The target is a bacterial transcriptional regulator of the PadR family. Its site combines an aromatic and aliphatic patch, spread over helices and strands, with exposed backbone, an aspartate and several basic side chains.

Target sequence: MFTMRRPSPQTATVLRALHERGPEWSHGYELCRALGLKAGTLYPILIRLADRNLVETAWEQEVPQGRPARHLYRLSTTGATFAATLPRPVGSDPTSPFTARPVLGEAGA

The starting design is an 81-residue minibinder with three helices: DEIKFDSEEDYLEYAMDLITGLILKFKALSGDDDDDDDDDDEALFRSMLKLVKGILKGYMKKKYGVGDEEFDELWSDFFDD

A model of the two together, with the target as the first chain:
């Protein structure tokens, strides 16, 4: 099966985060905070993913008074399929060297 | 009863959203994406950021009284490492 080339580690992180949110829309700043990425790093990634049709974008339609509309992002069907093929980091948690999973692979046995 | 965001961050995010939307619209209209690569998109985004930075700096100073040095720090914390 042909898909996109292997993404950079930061791009893979964004894809996994959006994949975990399923059909829910996210706005860019909340992704920055959740992933520990600066806007100068995150937004170019979102642009590339959207340009490749892996991410869908939309503007908020029902904006509360007093703030600007936000640009929203989620994986497209193609993007979700692609994200599901990404290898998971060792330890099953990209931010934790230890996790809730059993420690079977940890011992140097 | 929607919660208002912090005013400065709301406008910084809106600037990013506008830049992103414009870039995607231009790429869709151009139809010339044979040679697009990740570095070109990042360079375009950062170039547009530079243009918008000056406008936002003036706006934040006028609306919120944010000094030049204070703005530069906020900008760096939001957009750069």
């Amino acid at each position: 099966m042909f898909t996109m080339r292997r993404p950079s580690p930061q791009t893979a992180t964004v894809l996994r985060a959006l994949h975990e949110r399923g059909p829910e829309w996210s706005h860019g700043y909340e992704l920055c905070r959740a992933l520990g990425l600066k806007a100068g790093t995150l937004y170019p990634i979102l642009i590339r993913l959207a340009d490749r049709n892996l991410v869908e974008t939309a503007w908020e339609q029902e904006v509360p008074q007093g703030r600007p509309a936000r640009h929203l992002y989620r994986l497209s069907t193609t993007g979700a399929t692609f994200a599901a093929t990404l290898p998971r980091p060792v330890g099953s948690d990209p931010t934790s060297p230890f996790t809730a999973r059993p420690v079977l692979g940890e011992a140097g046995a | 009863d929607e919660i208002k965001f912090d005013s400065e961050e709301d406008y910084l995010e809106y600037a990013m959203d506008l830049i992103t939307g414009l870039i995607l619209k231009f790429k869709a209209l151009s139809g010339d994406d044979d040679d697009d690569d990740d570095d070109d998109d990042e360079a375009l985004f950062r170039s547009m950021l530079k243009l918008v930075k000056g406008i936002l700096k003036g706006y934040m100073k006028k609306k919120y009284g944010v000094g030049d040095e204070e703005f530069d720090e906020l900008w760096s914390d939001f957009f750069d490492d």

All structures and outcomes below come from a structural model, so they are plausible predictions that no measurement has confirmed. Each mutant is compared with the reference, the best design up to that point.

## Mutant 1

With K4N, E9L and M16K together in helix 1, the design is predicted to bind far worse. In the reference, K4 hardly reaches the target, E9 hydrogen-bonds to target Y29, and M16 rests on target Y43. Burying a charge at position 16 may be costly, but the mutant cannot be placed reliably and no swap can be singled out.

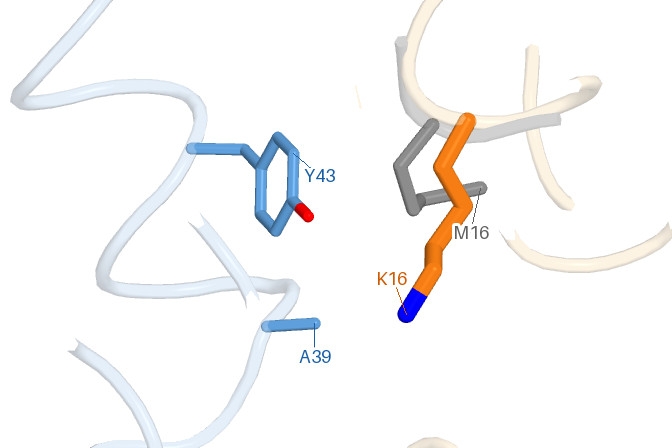
M16K is shown with the old side chain in gray, the new one in orange, and target A39 and Y43 in blue. Throughout, dashed lines are the polar contacts of just the one model drawn; the text goes by what most predictions agree on, which may be fewer bonds.

## Mutant 2

G21V, in helix 1, leaves predicted binding about the same. Glycine only grazes target H71, whereas valine lies against both H71 and W59. Contacts with target R67, K38 and A39 are lost elsewhere, perhaps offsetting the added packing.

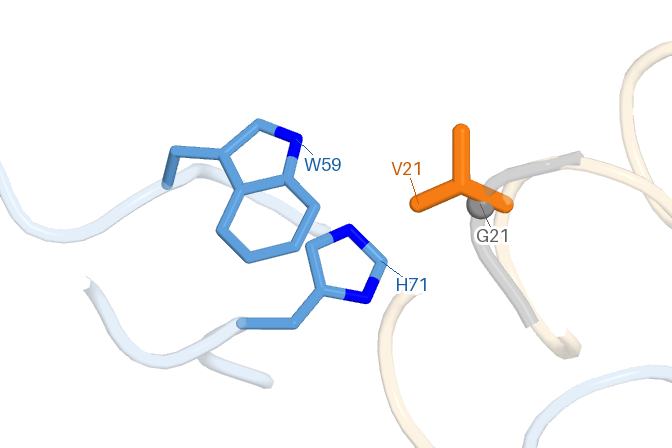
G21V is shown with target W59 and H71.

## Mutant 3

The loop swap D80G, near the binder's C-terminus, makes no appreciable difference to predicted binding. Aspartate and glycine alike only brush target K38.

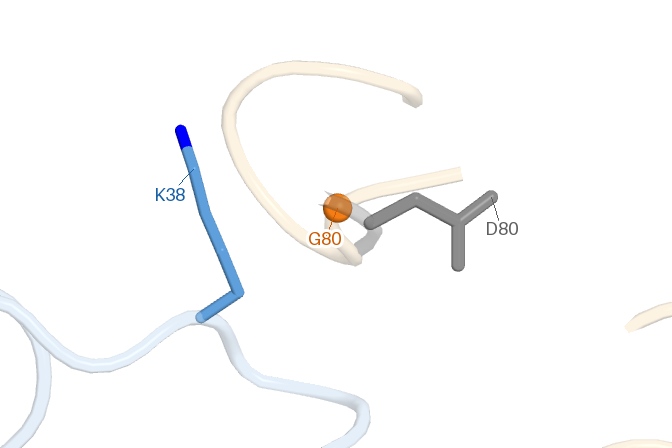
D80G appears beside target K38.

## Mutant 4

The F5M mutant is predicted to bind about as well as the reference. In helix 1, phenylalanine leans on target R67, while methionine finds no lasting partner, so that contact appears dispensable.

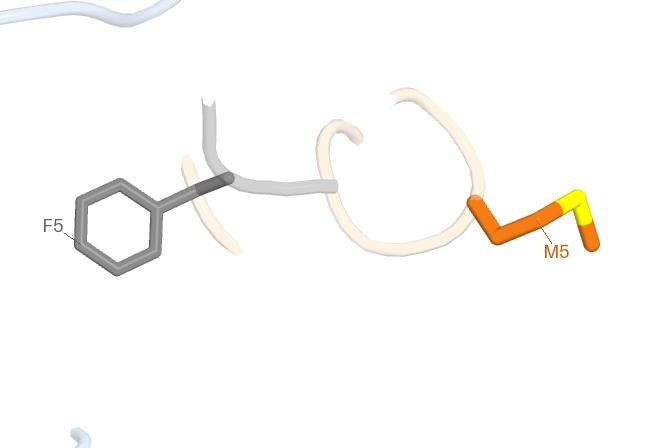
F5M is shown with the old binder laid onto the new pose and no target residue near enough to draw.

## Mutant 5

Combining Y11L, D17V and F79D gives far worse predicted binding, with no reliable placement on the target. In the reference, helix 1 sets Y11 against target P68 and D17 against target W59 and H71, with a hydrogen bond to the H71 backbone. F79, in helix 3, covers target A39 and pairs its backbone with G40. Valine cannot supply the aspartate's bond, and the other swaps remove aromatic rings, so any of them could contribute.

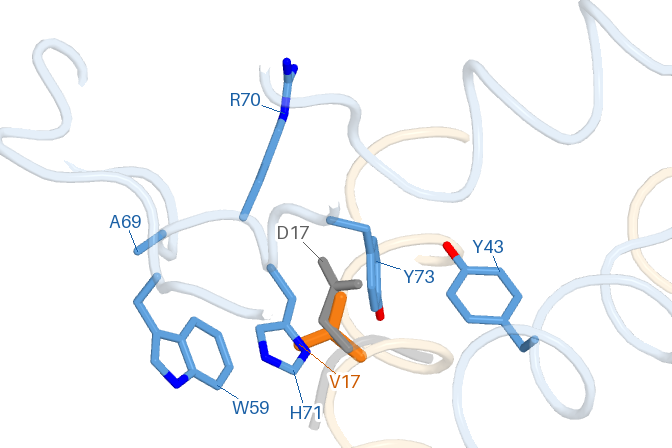
D17V is shown among target residues including W59, H71 and Y73.

## Mutant 6

Predicted binding holds steady with D41E in helix 2. The aspartate touches target I47, while the longer glutamate forms a salt bridge with target R48. Both leave a negative charge near target D51, and binder D38 loses its bridge to target R52, which may explain the lack of gain.

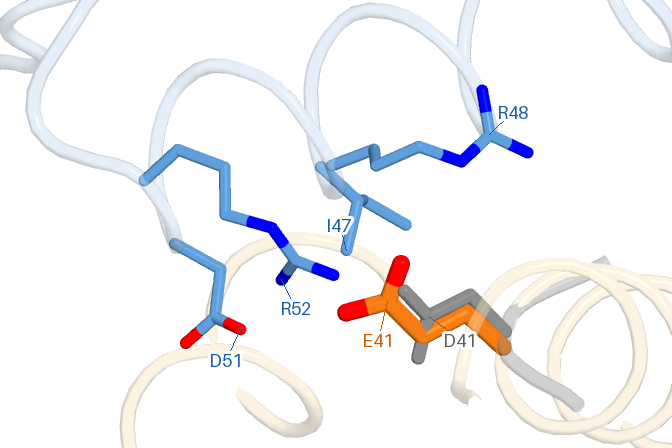
D41E appears with target I47, R48, D51 and R52.

## Mutant 7

D38Q, also in helix 2, is predicted to bind much as before. Glutamine gives up the salt bridges to target R48 and R52 but still lies against R48 and hydrogen-bonds to it. A charge seems optional here.

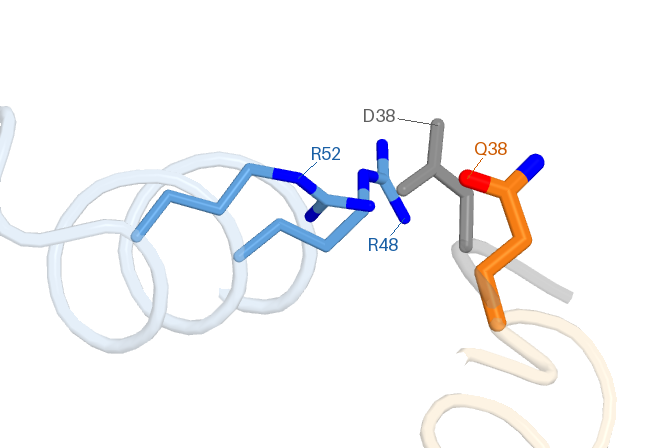
D38Q is shown with target R48 and R52.

## Mutant 8

Together, F5I, D38F and F78W leave predicted binding essentially unchanged. Isoleucine loses the contact with target R67, and F38 trades salt bridges for packing against target P44, I45 and R48. In helix 3, tryptophan preserves the contacts of F78 with target Y29 and A39, suggesting room for a larger ring.

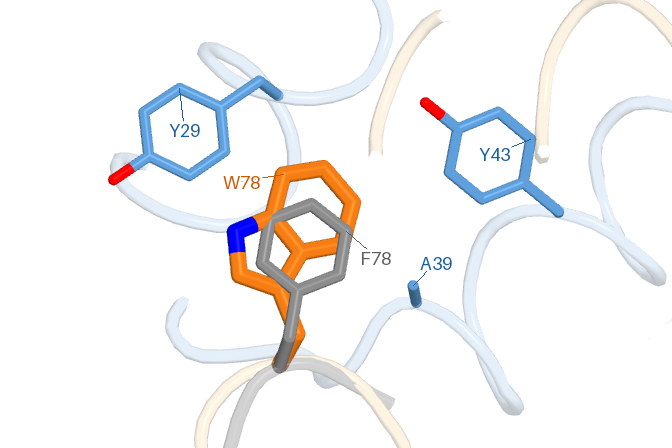
F78W appears with target Y29, A39 and Y43.

## Mutant 9

The mutant carrying F5M, K27R and D80N is predicted to bind neither better nor worse. Methionine again lets go of target R67, and N80 stays at the fringe of target K38. In helix 1, arginine fails to keep the salt bridge that K27 makes with target D51, so that pair seems inessential.

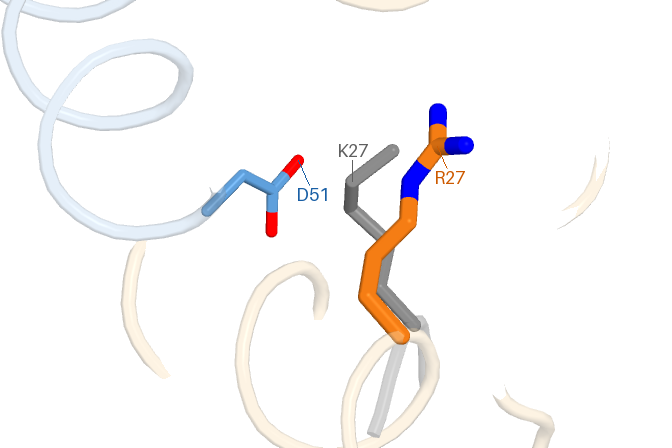
K27R is shown beside target D51.

## Mutant 10

L24N alone makes predicted binding far worse. This helix 1 leucine sits against target I47, A50 and D51, and with asparagine the binder has no dependable placement. The side chains are similar in size, so the likely problem is polarity: an amide gives up water and gains little from a largely nonpolar surface.

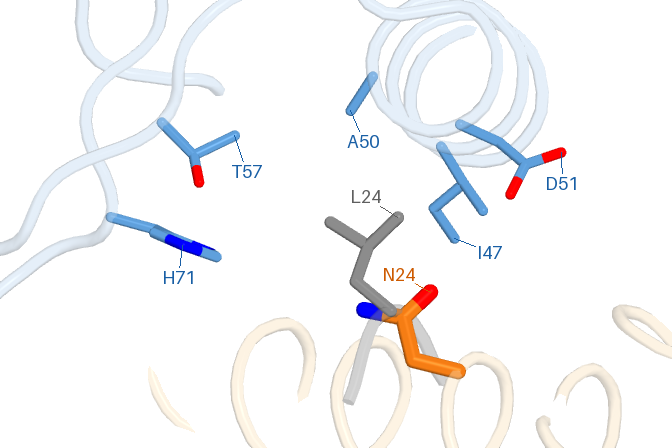
L24N appears with target I47, A50, D51, T57 and H71.

## Mutant 11

With D41I, the design is predicted to bind better and becomes the new reference. Aspartate touches target I47 but holds its charge near target D51, whereas isoleucine fits against I47, R48 and D51. Since glutamate brings no gain, the benefit plausibly comes from replacing repulsion with nonpolar packing. Elsewhere, binder D17 gains a hydrogen bond to target Y73, while binder K27 loses its salt bridge.

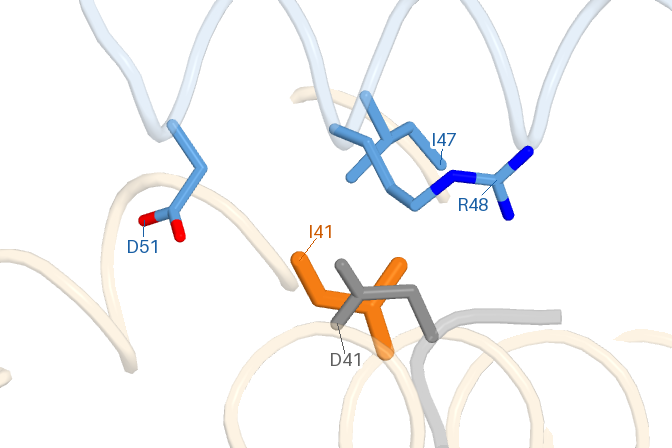
D41I is shown with target I47, R48 and D51.

## Mutant 12

Adding E9V, D77E and F79Y gives better predicted binding, and all three swaps are carried forward. Valine stays against target Y29 without the glutamate's hydrogen bond. In helix 3, E77 keeps its backbone bond to target K38 and adds a salt bridge, probably through its longer reach. Y79 retains the backbone bond to target G40 and now also rests on that residue. The contributions cannot be separated.

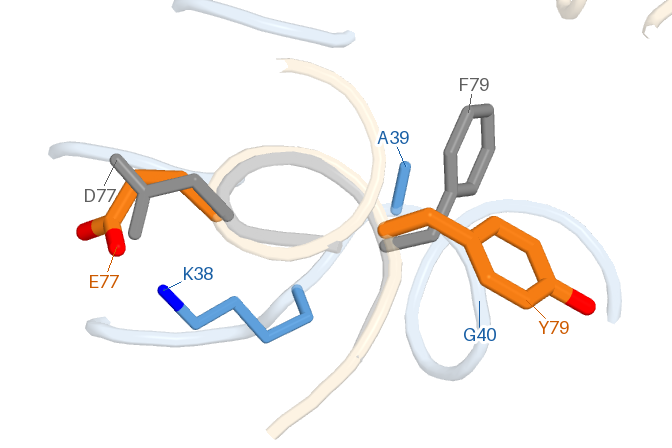
F79Y and D77E appear with target K38, A39 and G40.

## Mutant 13

The F78I mutant is predicted to bind worse. Isoleucine keeps the backbone bond to target A39 but loses the ring's packing against Y29 and A39, and neighbouring binder Y79 loses its hold on target G40. A broad aromatic side chain may help seat this end of helix 3.

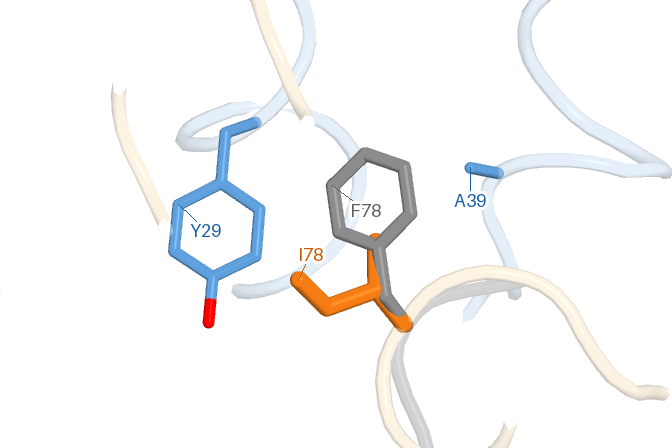
F78I is shown with target Y29 and A39.

## Mutant 14

D80G, tried on the current reference, is now predicted to bind better and is kept. Either residue only skims target K38, so local contacts do not explain the gain, although binder D38 picks up a salt bridge to target R48. The same swap is neutral in mutant 3, suggesting that its effect depends on the surrounding sequence.

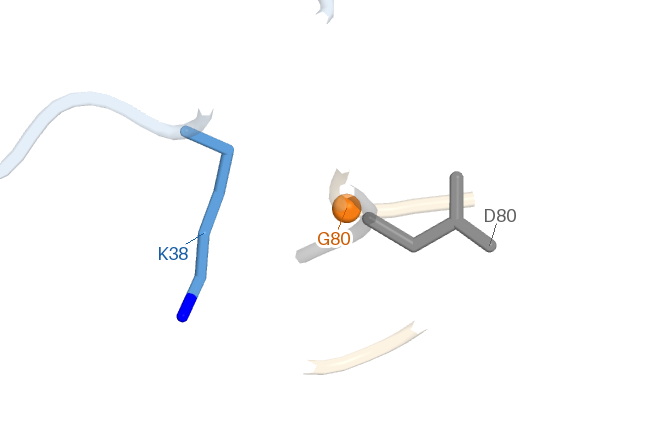
D80G is shown next to target K38.

## Mutant 15

D10S, in helix 1, has little effect on predicted binding. Serine keeps the aspartate's contact with target R67 but drops its salt bridge to target R70. That bridge apparently adds little, and the reference stays as it is.

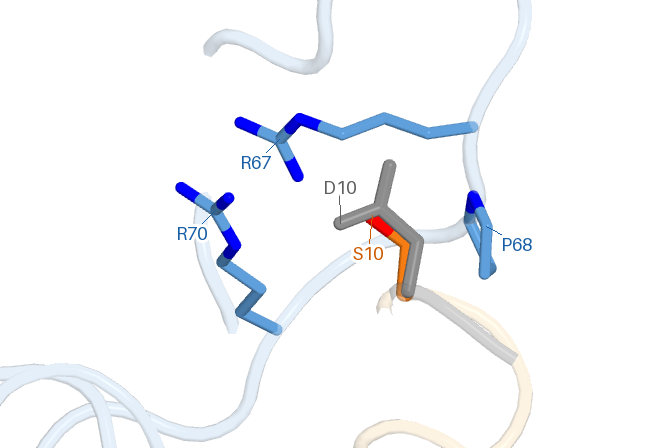
D10S appears with target R67, P68 and R70.

## Mutant 16

Reversing a helix 2 charge with E42R gives worse predicted binding. Glutamate pairs with target R48, whereas arginine lies on target P44 and hydrogen-bonds to the G40 backbone. Binder D38 also loses its bridge to target R52. The new contacts seem a poor exchange for charge pairing along this basic edge.

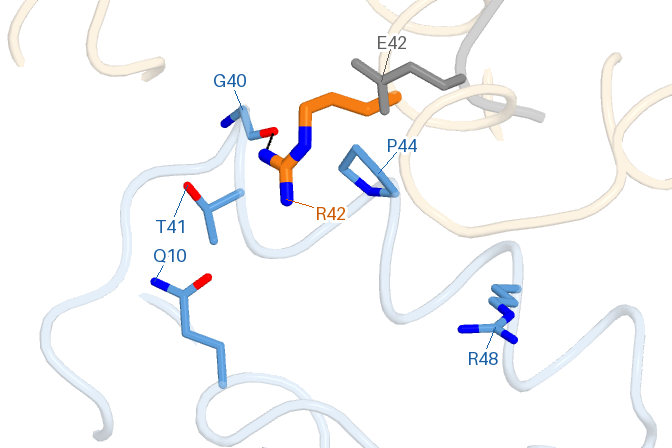
E42R is shown among target residues including G40, P44 and R48.

## Mutant 17

E13D, in helix 1, is predicted to bind far worse. Glutamate hydrogen-bonds to target H27 and the backbone of G28 and Y29, and forms a salt bridge with target R70. Of these bonds, aspartate keeps only the one to Y29, while adding one to target Y43. The charge is unchanged, so the missing methylene, and hence reach, is the likely cause.

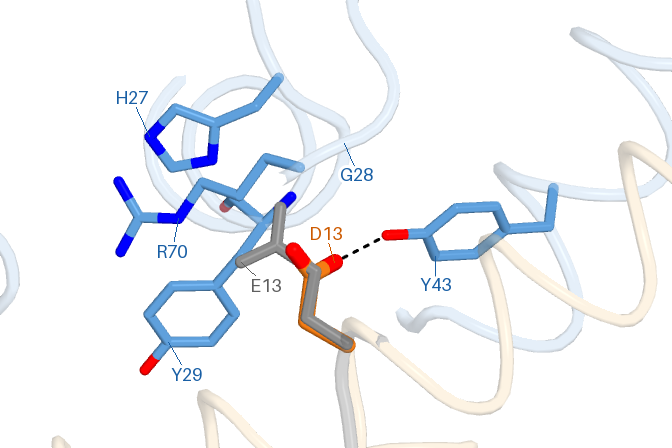
E13D appears with target H27, G28, Y29, Y43 and R70.

## Mutant 18

With E13G, D32E and F78L together, predicted binding is far worse. Glycine abandons the polar network of E13, and L78 still touches target Y29 but loses A39. Binder loop position 32 makes no lasting contact in either form. Mutants 13 and 17 make positions 78 and 13 both plausible contributors.

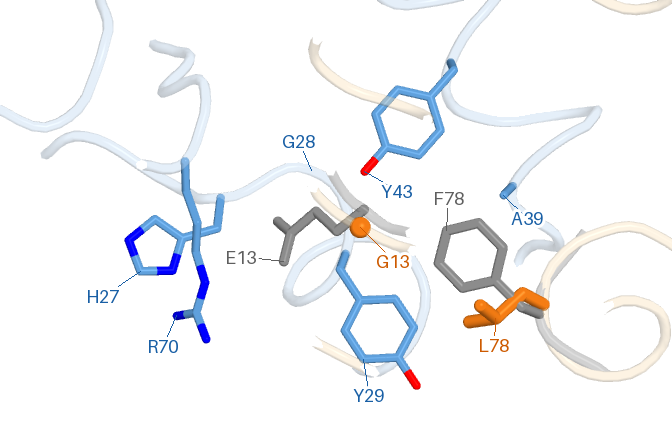
E13G and F78L are shown with target H27, G28, Y29, A39, Y43 and R70.

## What the target wants

The best design is mutant 14, which carries E9V, D41I, D77E, F79Y and D80G. It is predicted to bind far better than the start, with a confidently modelled interface.

Final sequence: DEIKFDSEVDYLEYAMDLITGLILKFKALSGDDDDDDDDDIEALFRSMLKLVKGILKGYMKKKYGVGDEEFDELWSEFYGD

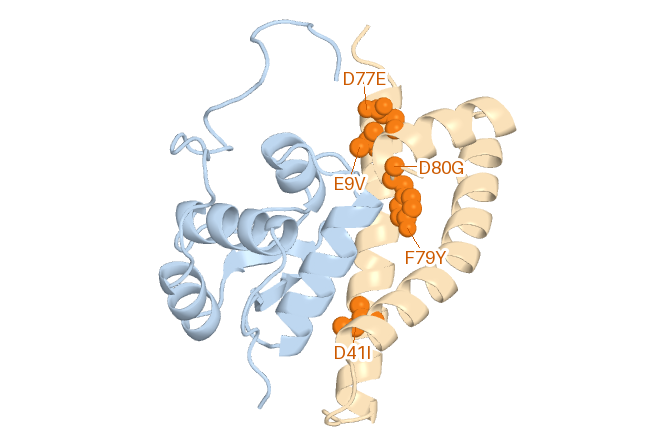
The final complex is shown with the target in pale blue, the binder in pale orange, and side chains that differ from the start as orange spheres.

On binder helix 1, the predictions favor glutamate at 13, long enough to reach target H27, R70 and the G28 and Y29 backbone, and a nonpolar residue such as leucine at 24. Binder M16 and D17 cover target Y43, W59 and H71 and are prudent to keep, although neither is tested alone.

On helix 2, they favor a hydrophobic side chain at 41, beside target I47 and D51, and an acid at 42, facing target R48. On helix 3, they favor an aromatic ring at 78, with backbone bonds to target A39 and G40. Binder V9, E77 and Y79 are supported as a group, and G80 only alongside the other retained swaps. Binder positions 5, 10, 21 and 38 tolerate the changes tried.

The predictions argue against shortening binder E13, making position 24 polar, leaving an acid at 41, placing a positive charge at 42, or removing the ring at 78.